# Editing a minibinder against bacterial NADPH-dependent 7-cyano-7-deazaguanine reductase

Target sequence: MAEYEFKSLGKTTRAPSRELETFPTPPSVTKVVLESDEVTSLCPVTGQPDWETVRIEFEPGNLCIESKSLKLYLWSFREEGVFCEALAARIAKDVFDAIKPKSVAVSITQKPRGGITISAEARLPKIV

Starting binder: DIEIRVIIEARNVSFDEAIDIARDYLRERGLRIAYLPDPDDDDDELLVYEDDDGYSVYLRRIR

In silico complex, binder last:
């Protein structure tokens, strides 16, 4: 039992985390785009992996998202069963709560399958 | 409040095939088509579902 846990700990130098770290917005920065094309989660219907491109765009206030923590944050969804629009909404809320931006938009595009591409976008605040 | 917009993009399909794709997408989520688009509508994005919680689903036709 201890040997199993030891092997797992000894093979990784980093671990997934839901914690988003922040830093003060530099004076010249008015828009930030963070994108990863290697995000995965699980389909809540089939349990199979969904391969996704996640794009996070925000207009910062006083704080920006630290990009290394974002990598670990996005990795943390790899075993979560979630629809892409729910994931987009989750990420948008987590970013909003972490940095209180003027606006945030999170876009998720799933890898095309059979000529079908699904994309979902969640925005805070709501644009009407 | 959060706004969620889904785009279903289907290439090289007929209008009826695209509607079937949208219907299946919504069915997986326990939903049904709320707005049946007009095949003669020239808009790039055709609304198929919308609710009061800021969630909407569109069908985008590529050619």
């Amino acid at each position: 039992m201890a040997e199993y846990e030891f092997k797992s700990l000894g093979k990784t130098t980093r671990a997934p985390s839901r914690e988003l770290e922040t830093f003060p917005t530099p004076p010249s920065v008015t828009k930030v785009v963070l994108e990863s094309d290697e995000v995965t989660s699980l389909c809540p219907v089939t349990g199979q992996p969904d391969w996704e491109t996640v794009r996070i765009e925000f207009e910062p206030g006083n704080l920006c998202i630290e990009s290394k923590s974002l990598k670990l944050y996005l990795w943390s969804f790899r075993e979560e069963g979630v629809f892409c629009e729910a994931l987009a909404a989750r990420i948008a809320k987590d970013v909003f709560d972490a940095i209180k931006p003027k606006s945030v938009a999170v876009s998720i595009t799933q890898k095309p399958r059979g000529g079908i591409t699904i994309s979902a976008e969640a925005r805070l605040p709501k644009i009407v | 409040d959060i706004e969620i917009r889904v785009i279903i993009e289907a290439r090289n399909v007929s209008f009826d095939e695209a509607i079937d794709i949208a219907r299946d997408y919504l069915r997986e989520r326990g939903l049904r088509i709320a707005y049946l688009p007009d095949p003669d509508d020239d808009d790039d994005e055709l609304l198929v579902y919308e609710d009061d919680d800021g969630y909407s689903v569109y069908l985008r036709r590529i050619r």

All structures and binding changes were computational predictions, not measurements.

## I7Y+R11Y+R29Y

In the binder's first strand, Ile7 and Arg11 formed backbone hydrogen bonds with target Ser119 and Gly115. Its helical Arg29 lay against target Phe83 and formed a salt bridge with Glu85. With all three changed to tyrosine, the complex was predicted to form about as readily, and the starting design remained the current lead.

The binder sat differently, however, with Tyr7 pairing with target Val33, Tyr11 grazing Thr30 and Lys31, and Tyr29 meeting Phe23, Glu66, Ser67 and Lys68. This design therefore said little about tyrosine at the original site.

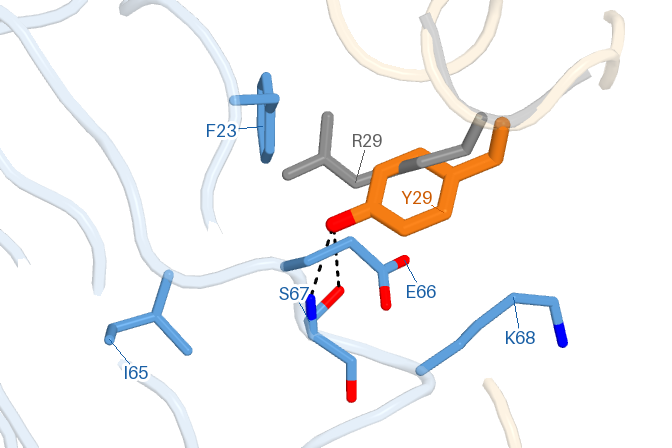
R29Y near target Phe23, Glu66, Ser67 and Lys68 (blue), with the old binder overlaid on the new pose, the old side chain gray and the new orange. The close-ups each come from a single predicted structure, whose polar contacts are dashed; the text goes by what most predictions agree on, which may be fewer bonds.

## R11M

Binder Arg11, backbone-bonded to target Gly115, became methionine. Predicted affinity stayed level with the current lead's. Met11 kept the bond and rested against Gly115, while binder Glu9 lost its packing with target Thr117. The backbone pairing apparently did not require arginine.

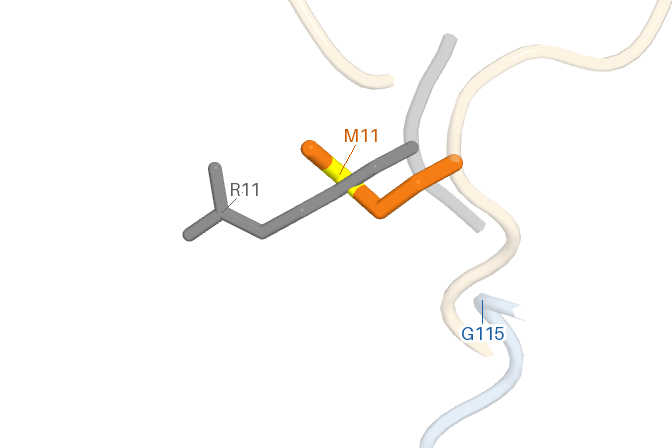
R11M beside target Gly115.

## G54S

Gly54, in a binder loop, only brushed target Lys126. Versus the current lead, the serine variant was predicted to be an equally good binder. Ser54 made no lasting target contact, suggesting that the original touch mattered little.

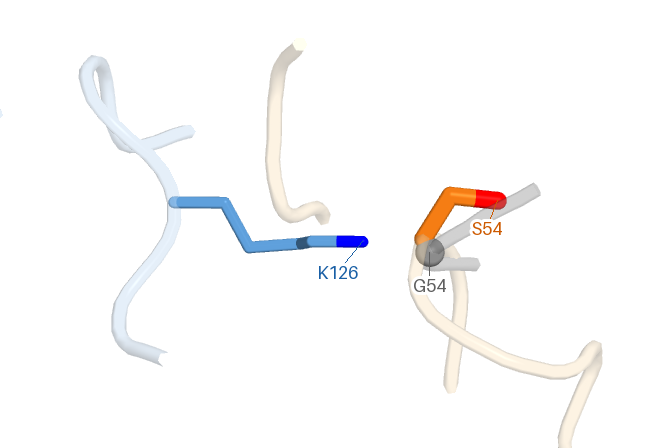
G54S near target Lys126.

## V13M

Binder Val13 occupied a loop and had no consistent target contact. In silico, the methionine variant's affinity improved over the current lead, and the edit was carried forward. Met13 lightly touched target Gly114, Gly115 and Ile116, so its longer, flexible side chain may have reached surface that valine could not.

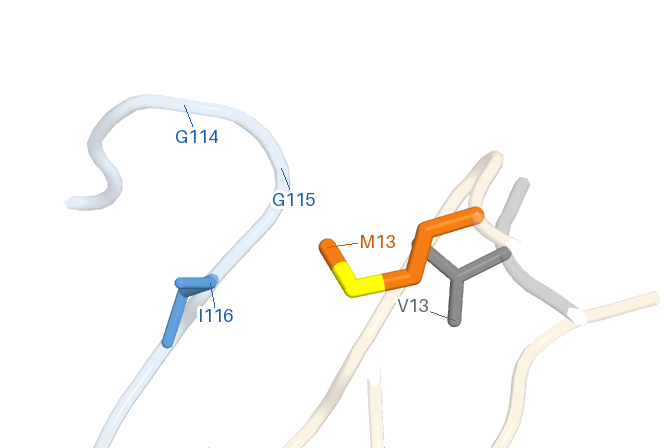
V13M near target Gly114, Gly115 and Ile116.

## Y35F

This edit removed the hydroxyl from Tyr35, a binder loop residue outside the interface. Affinity was estimated to be close to that of the current lead. Phe35 did not engage the target either, which probably explained the result.

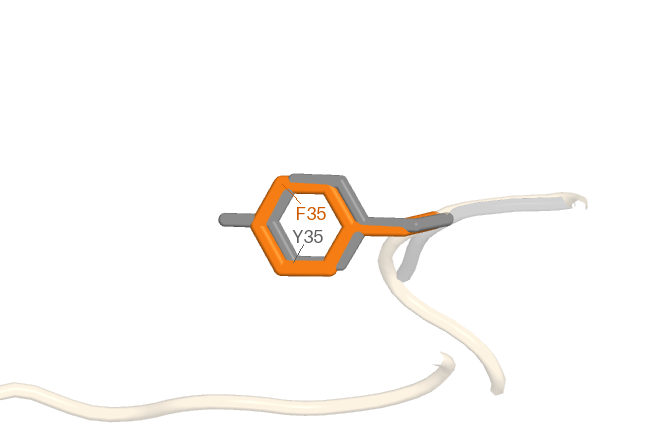
Y35F, with no target residue close enough to show.

## I4V

Ile4, in the binder's first strand, lay against Glu85 and Ala89 of a target helix. With valine there, the complex was predicted to form as readily, and the edit was not kept. Val4 touched target Glu85 and Ala122, and this smaller β-branched residue seemed to suit the strand equally well.

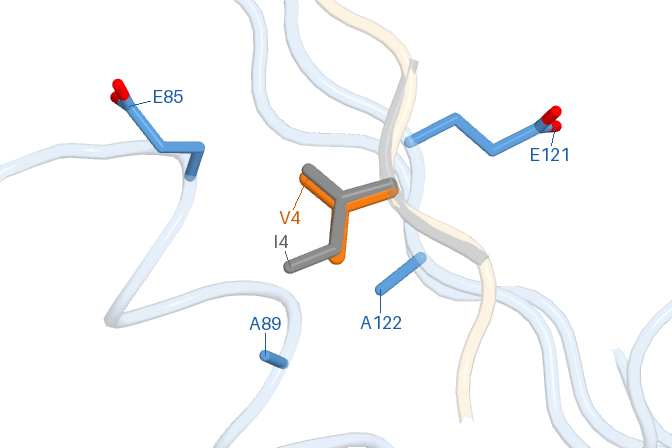
I4V among target Glu85, Ala89, Glu121 and Ala122.

## I4V+Y25E+E28Q

I4V recurred alongside two edits in the binder's helix, where Tyr25 hydrogen-bonded to target Glu85 and touched Ile118, and Glu28 touched target Val45. Predicted affinity rose, and this design became the current lead.

Val4 retained target Glu85, Glu25 retained only Ile118, and Gln28 reached Phe83 as well as Val45. Binder Met13 also settled against target Gly115. Neutral glutamine might suit the nonpolar patch better than glutamate. Since I4V alone had changed little, the helix edits probably contributed, but neither was isolated.

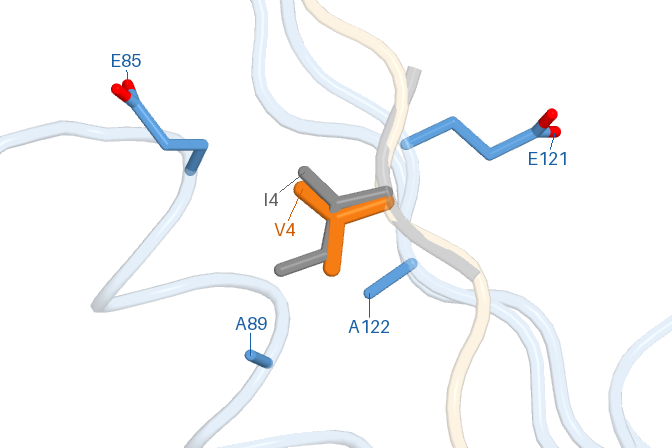
I4V within the triple edit, near target Glu85, Ala89, Glu121 and Ala122.

## D53E

Binder Asp53 grazed target Lys126 from a loop. Versus the current lead, the glutamate variant was expected to bind equally well. Glu53 kept the charge but found no stable partner, so the extra length apparently offered nothing.

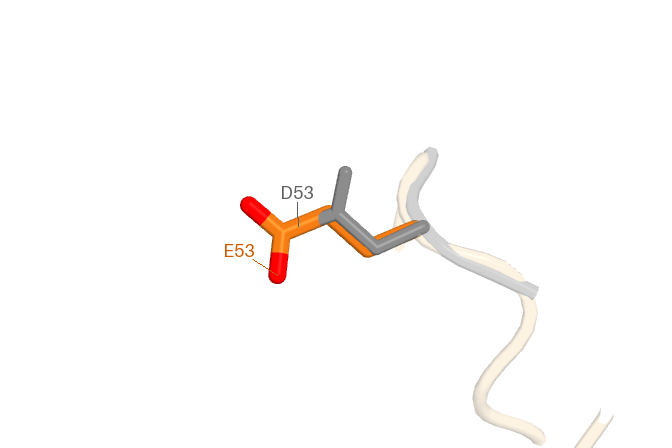
D53E, with no target residue within drawing range.

## E3P

Glu3, in the binder's first strand, paired its backbone with target Arg123 and leaned on Lys126. In silico, the proline variant's affinity declined relative to the current lead.

Pro3 still touched Lys126 but lost the backbone bond. Binder Asp1, Ile2 and Ile8 also lost packing with target Lys126, Ala122 and Ile118, respectively. Proline lacks an amide hydrogen and constrains the backbone, which probably disturbed the strand pairing.

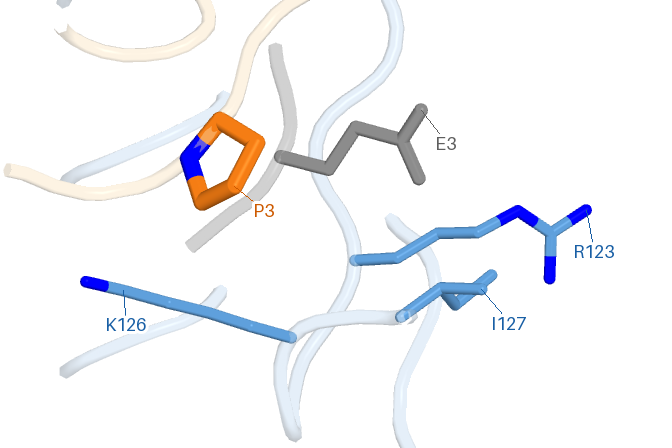
E3P beside target Arg123, Lys126 and Ile127.

## D41E

Asp41 lay in a binder loop without persistent target contact. The glutamate variant's affinity was estimated to be near the current lead's. Glu41 also stayed out of the interface, and binder Asp1 lost its packing against target Lys126 at no apparent cost.

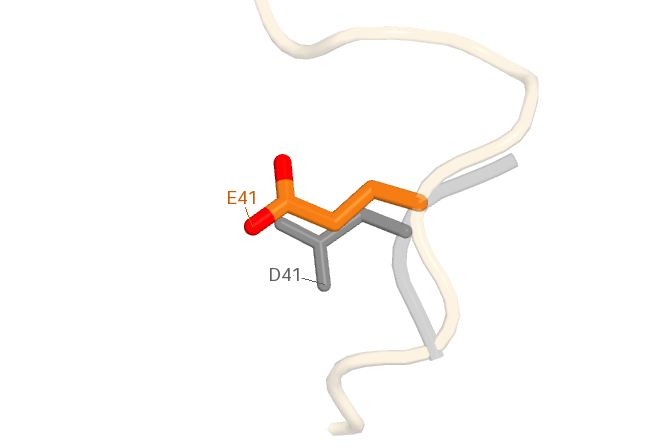
D41E, with no target residue near enough to draw.

## E3A+E9D+R29Q

Binder Glu3 and Glu9 paired with the backbone of target Arg123 and Thr117, while binder Arg29 formed the salt bridge to Glu85. After all three were edited, the complex was predicted to form far less readily.

The binder could not be placed reliably, leaving its new contacts unknown. Glutamine lacks arginine's charge and aspartate tends to disfavor strands, but no single edit could be blamed.

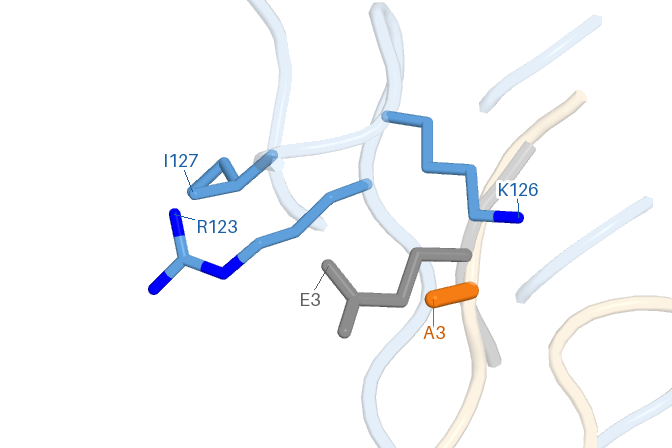
E3A near target Arg123, Lys126 and Ile127, with the variant overlaid on the earlier pose.

## R5Y+A10S+Q28E

On the binder's strand, Arg5 paired with target Glu121 and Ala10 skimmed Gly115, while its helical Gln28 touched target Val45 and Phe83. For this variant, predicted affinity fell sharply.

No dependable binding arrangement emerged. Earlier designs had docked with Glu28, which cast suspicion on the strand edits or the combination, without settling the cause.

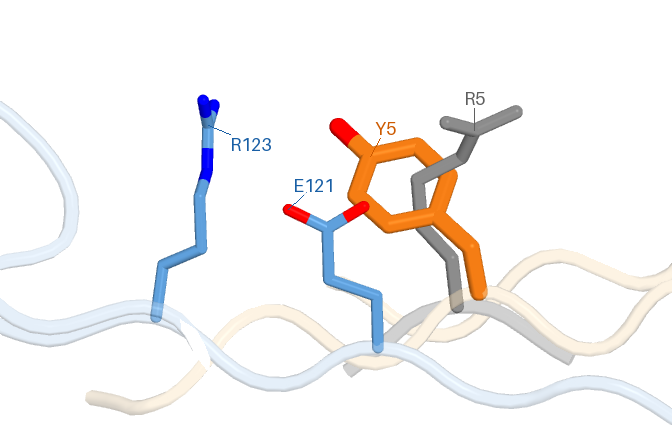
R5Y beside target Glu121 and Arg123.

## R61W

Arg61, in the binder's third strand, had no regular contact with the target. Versus the current lead, the tryptophan variant was predicted to be the stronger binder, and it took over as lead.

Trp61 made no stable target contact either. Binder Met13 lost packing with target Gly115 and Ile116, as did Asp1 with Lys126. The contacts did not explain the gain.

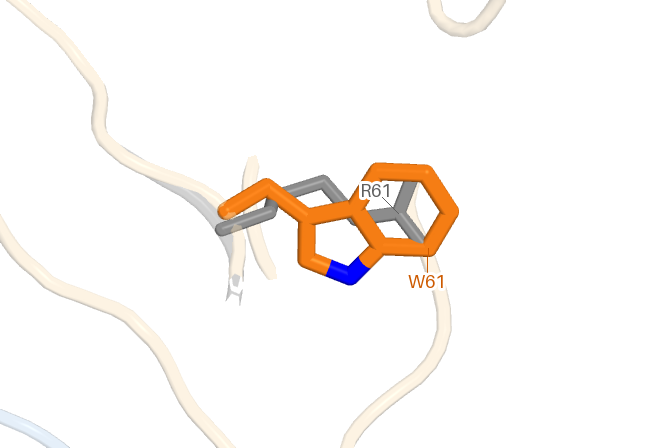
R61W, with no target residue close enough to appear.

## R29I

This edit replaced only binder Arg29, the helical partner of target Phe83 and Glu85. In silico, affinity declined steeply relative to the current lead, and the binder's placement became uncertain. Isoleucine cannot form the salt bridge and has less reach, either of which could have mattered.

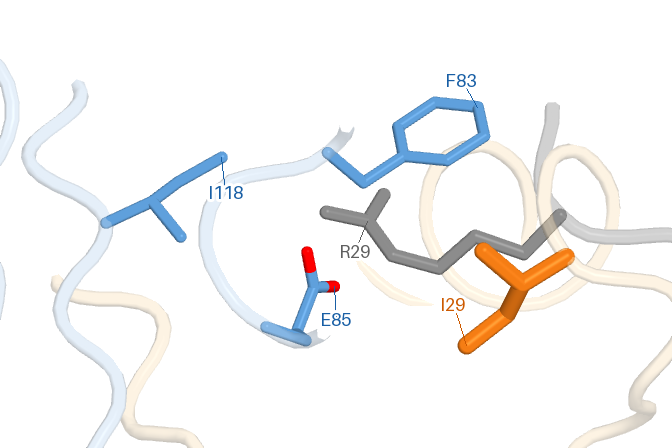
R29I near target Phe83, Glu85 and Ile118.

## V4I+E25Y+Q28E

Binder Val4 touched target Glu85, Glu25 touched Ile118, and Gln28 touched Val45 and Phe83. With all three returned to their starting identities, affinity was estimated to be lower than the current lead's.

Ile4 regained target Ala89 and Tyr25 its hydrogen bond to Glu85, whereas Glu28 lost Phe83. The restored contacts evidently did not compensate for the reversal, supporting the earlier three edits as a group.

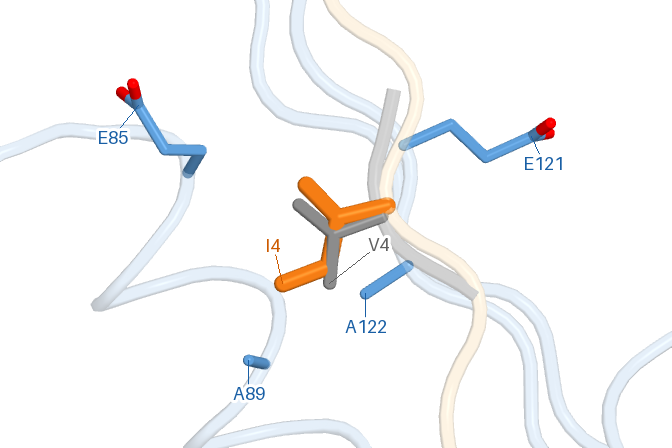
V4I among target Glu85, Ala89, Glu121 and Ala122.

## R29V

Binder Arg29, which lay against target Phe83 and paired with the charge of Glu85, became valine. The complex was predicted to form much less readily, and no trustworthy geometry was obtained. As with isoleucine, a short, uncharged, β-branched residue seemed a poor substitute for arginine in this helix.

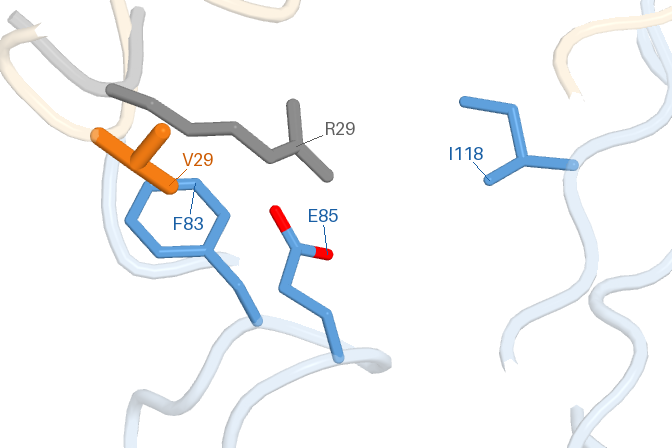
R29V near target Phe83, Glu85 and Ile118.

## V4A+A10P+G54A

Binder Val4 rested on target Glu85, while Ala10 and Gly54 made glancing contact with target Gly115 and Lys126. For this variant, predicted affinity fell far below the current lead's.

Its position was too uncertain to assign contacts. Proline may have disrupted the pairing strand, and Ala4 may have packed less well, but the effects were not separated.

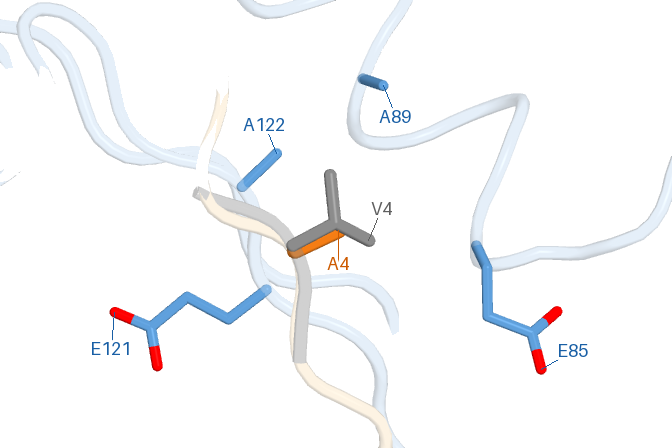
V4A among target Glu85, Ala89, Glu121 and Ala122.

## I4V+V13M+Y25E+E28Q+R61W

The best design overall carried these five edits and was predicted to bind far better than the starting design, with a confidently modelled interface.

Final binder: DIEVRVIIEARNMSFDEAIDIARDELRQRGLRIAYLPDPDDDDDELLVYEDDDGYSVYLRWIR

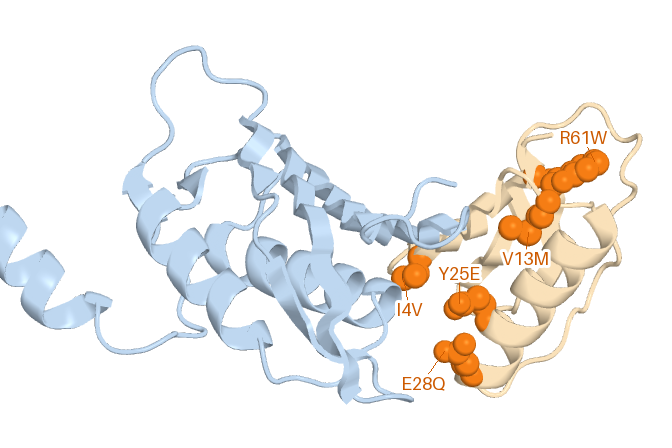
The final complex, with the target pale blue, the binder pale orange and side chains differing from the start as orange spheres.

## What the target wanted from a binder

The predictions favored a binder strand whose positions 3, 5, 7, 9 and 11 paired through the backbone with target Arg123, Glu121, Ser119, Thr117 and Gly115. Nonpolar binder side chains accompanied this pairing: Ile2 against target Ala89, Lys93, Ala122 and Leu124, Val4 and Val6 against Glu85, Ile8 against Ile118, and the helical Ile21 against Ile116.

In this pose, they favored a long, positive arginine at binder position 29, facing target Glu85, which also hydrogen-bonded to binder Tyr55. Binder Glu25 and neutral Gln28 were preferred as a group with Val4. Met13 and Trp61 each improved predicted affinity, although neither held a steady target contact in the final complex.

The predictions argued against proline in the pairing strand, most clearly at position 3, and against short branched residues at position 29. Conservative loop edits at binder positions 35, 41, 53 and 54 made little predicted difference.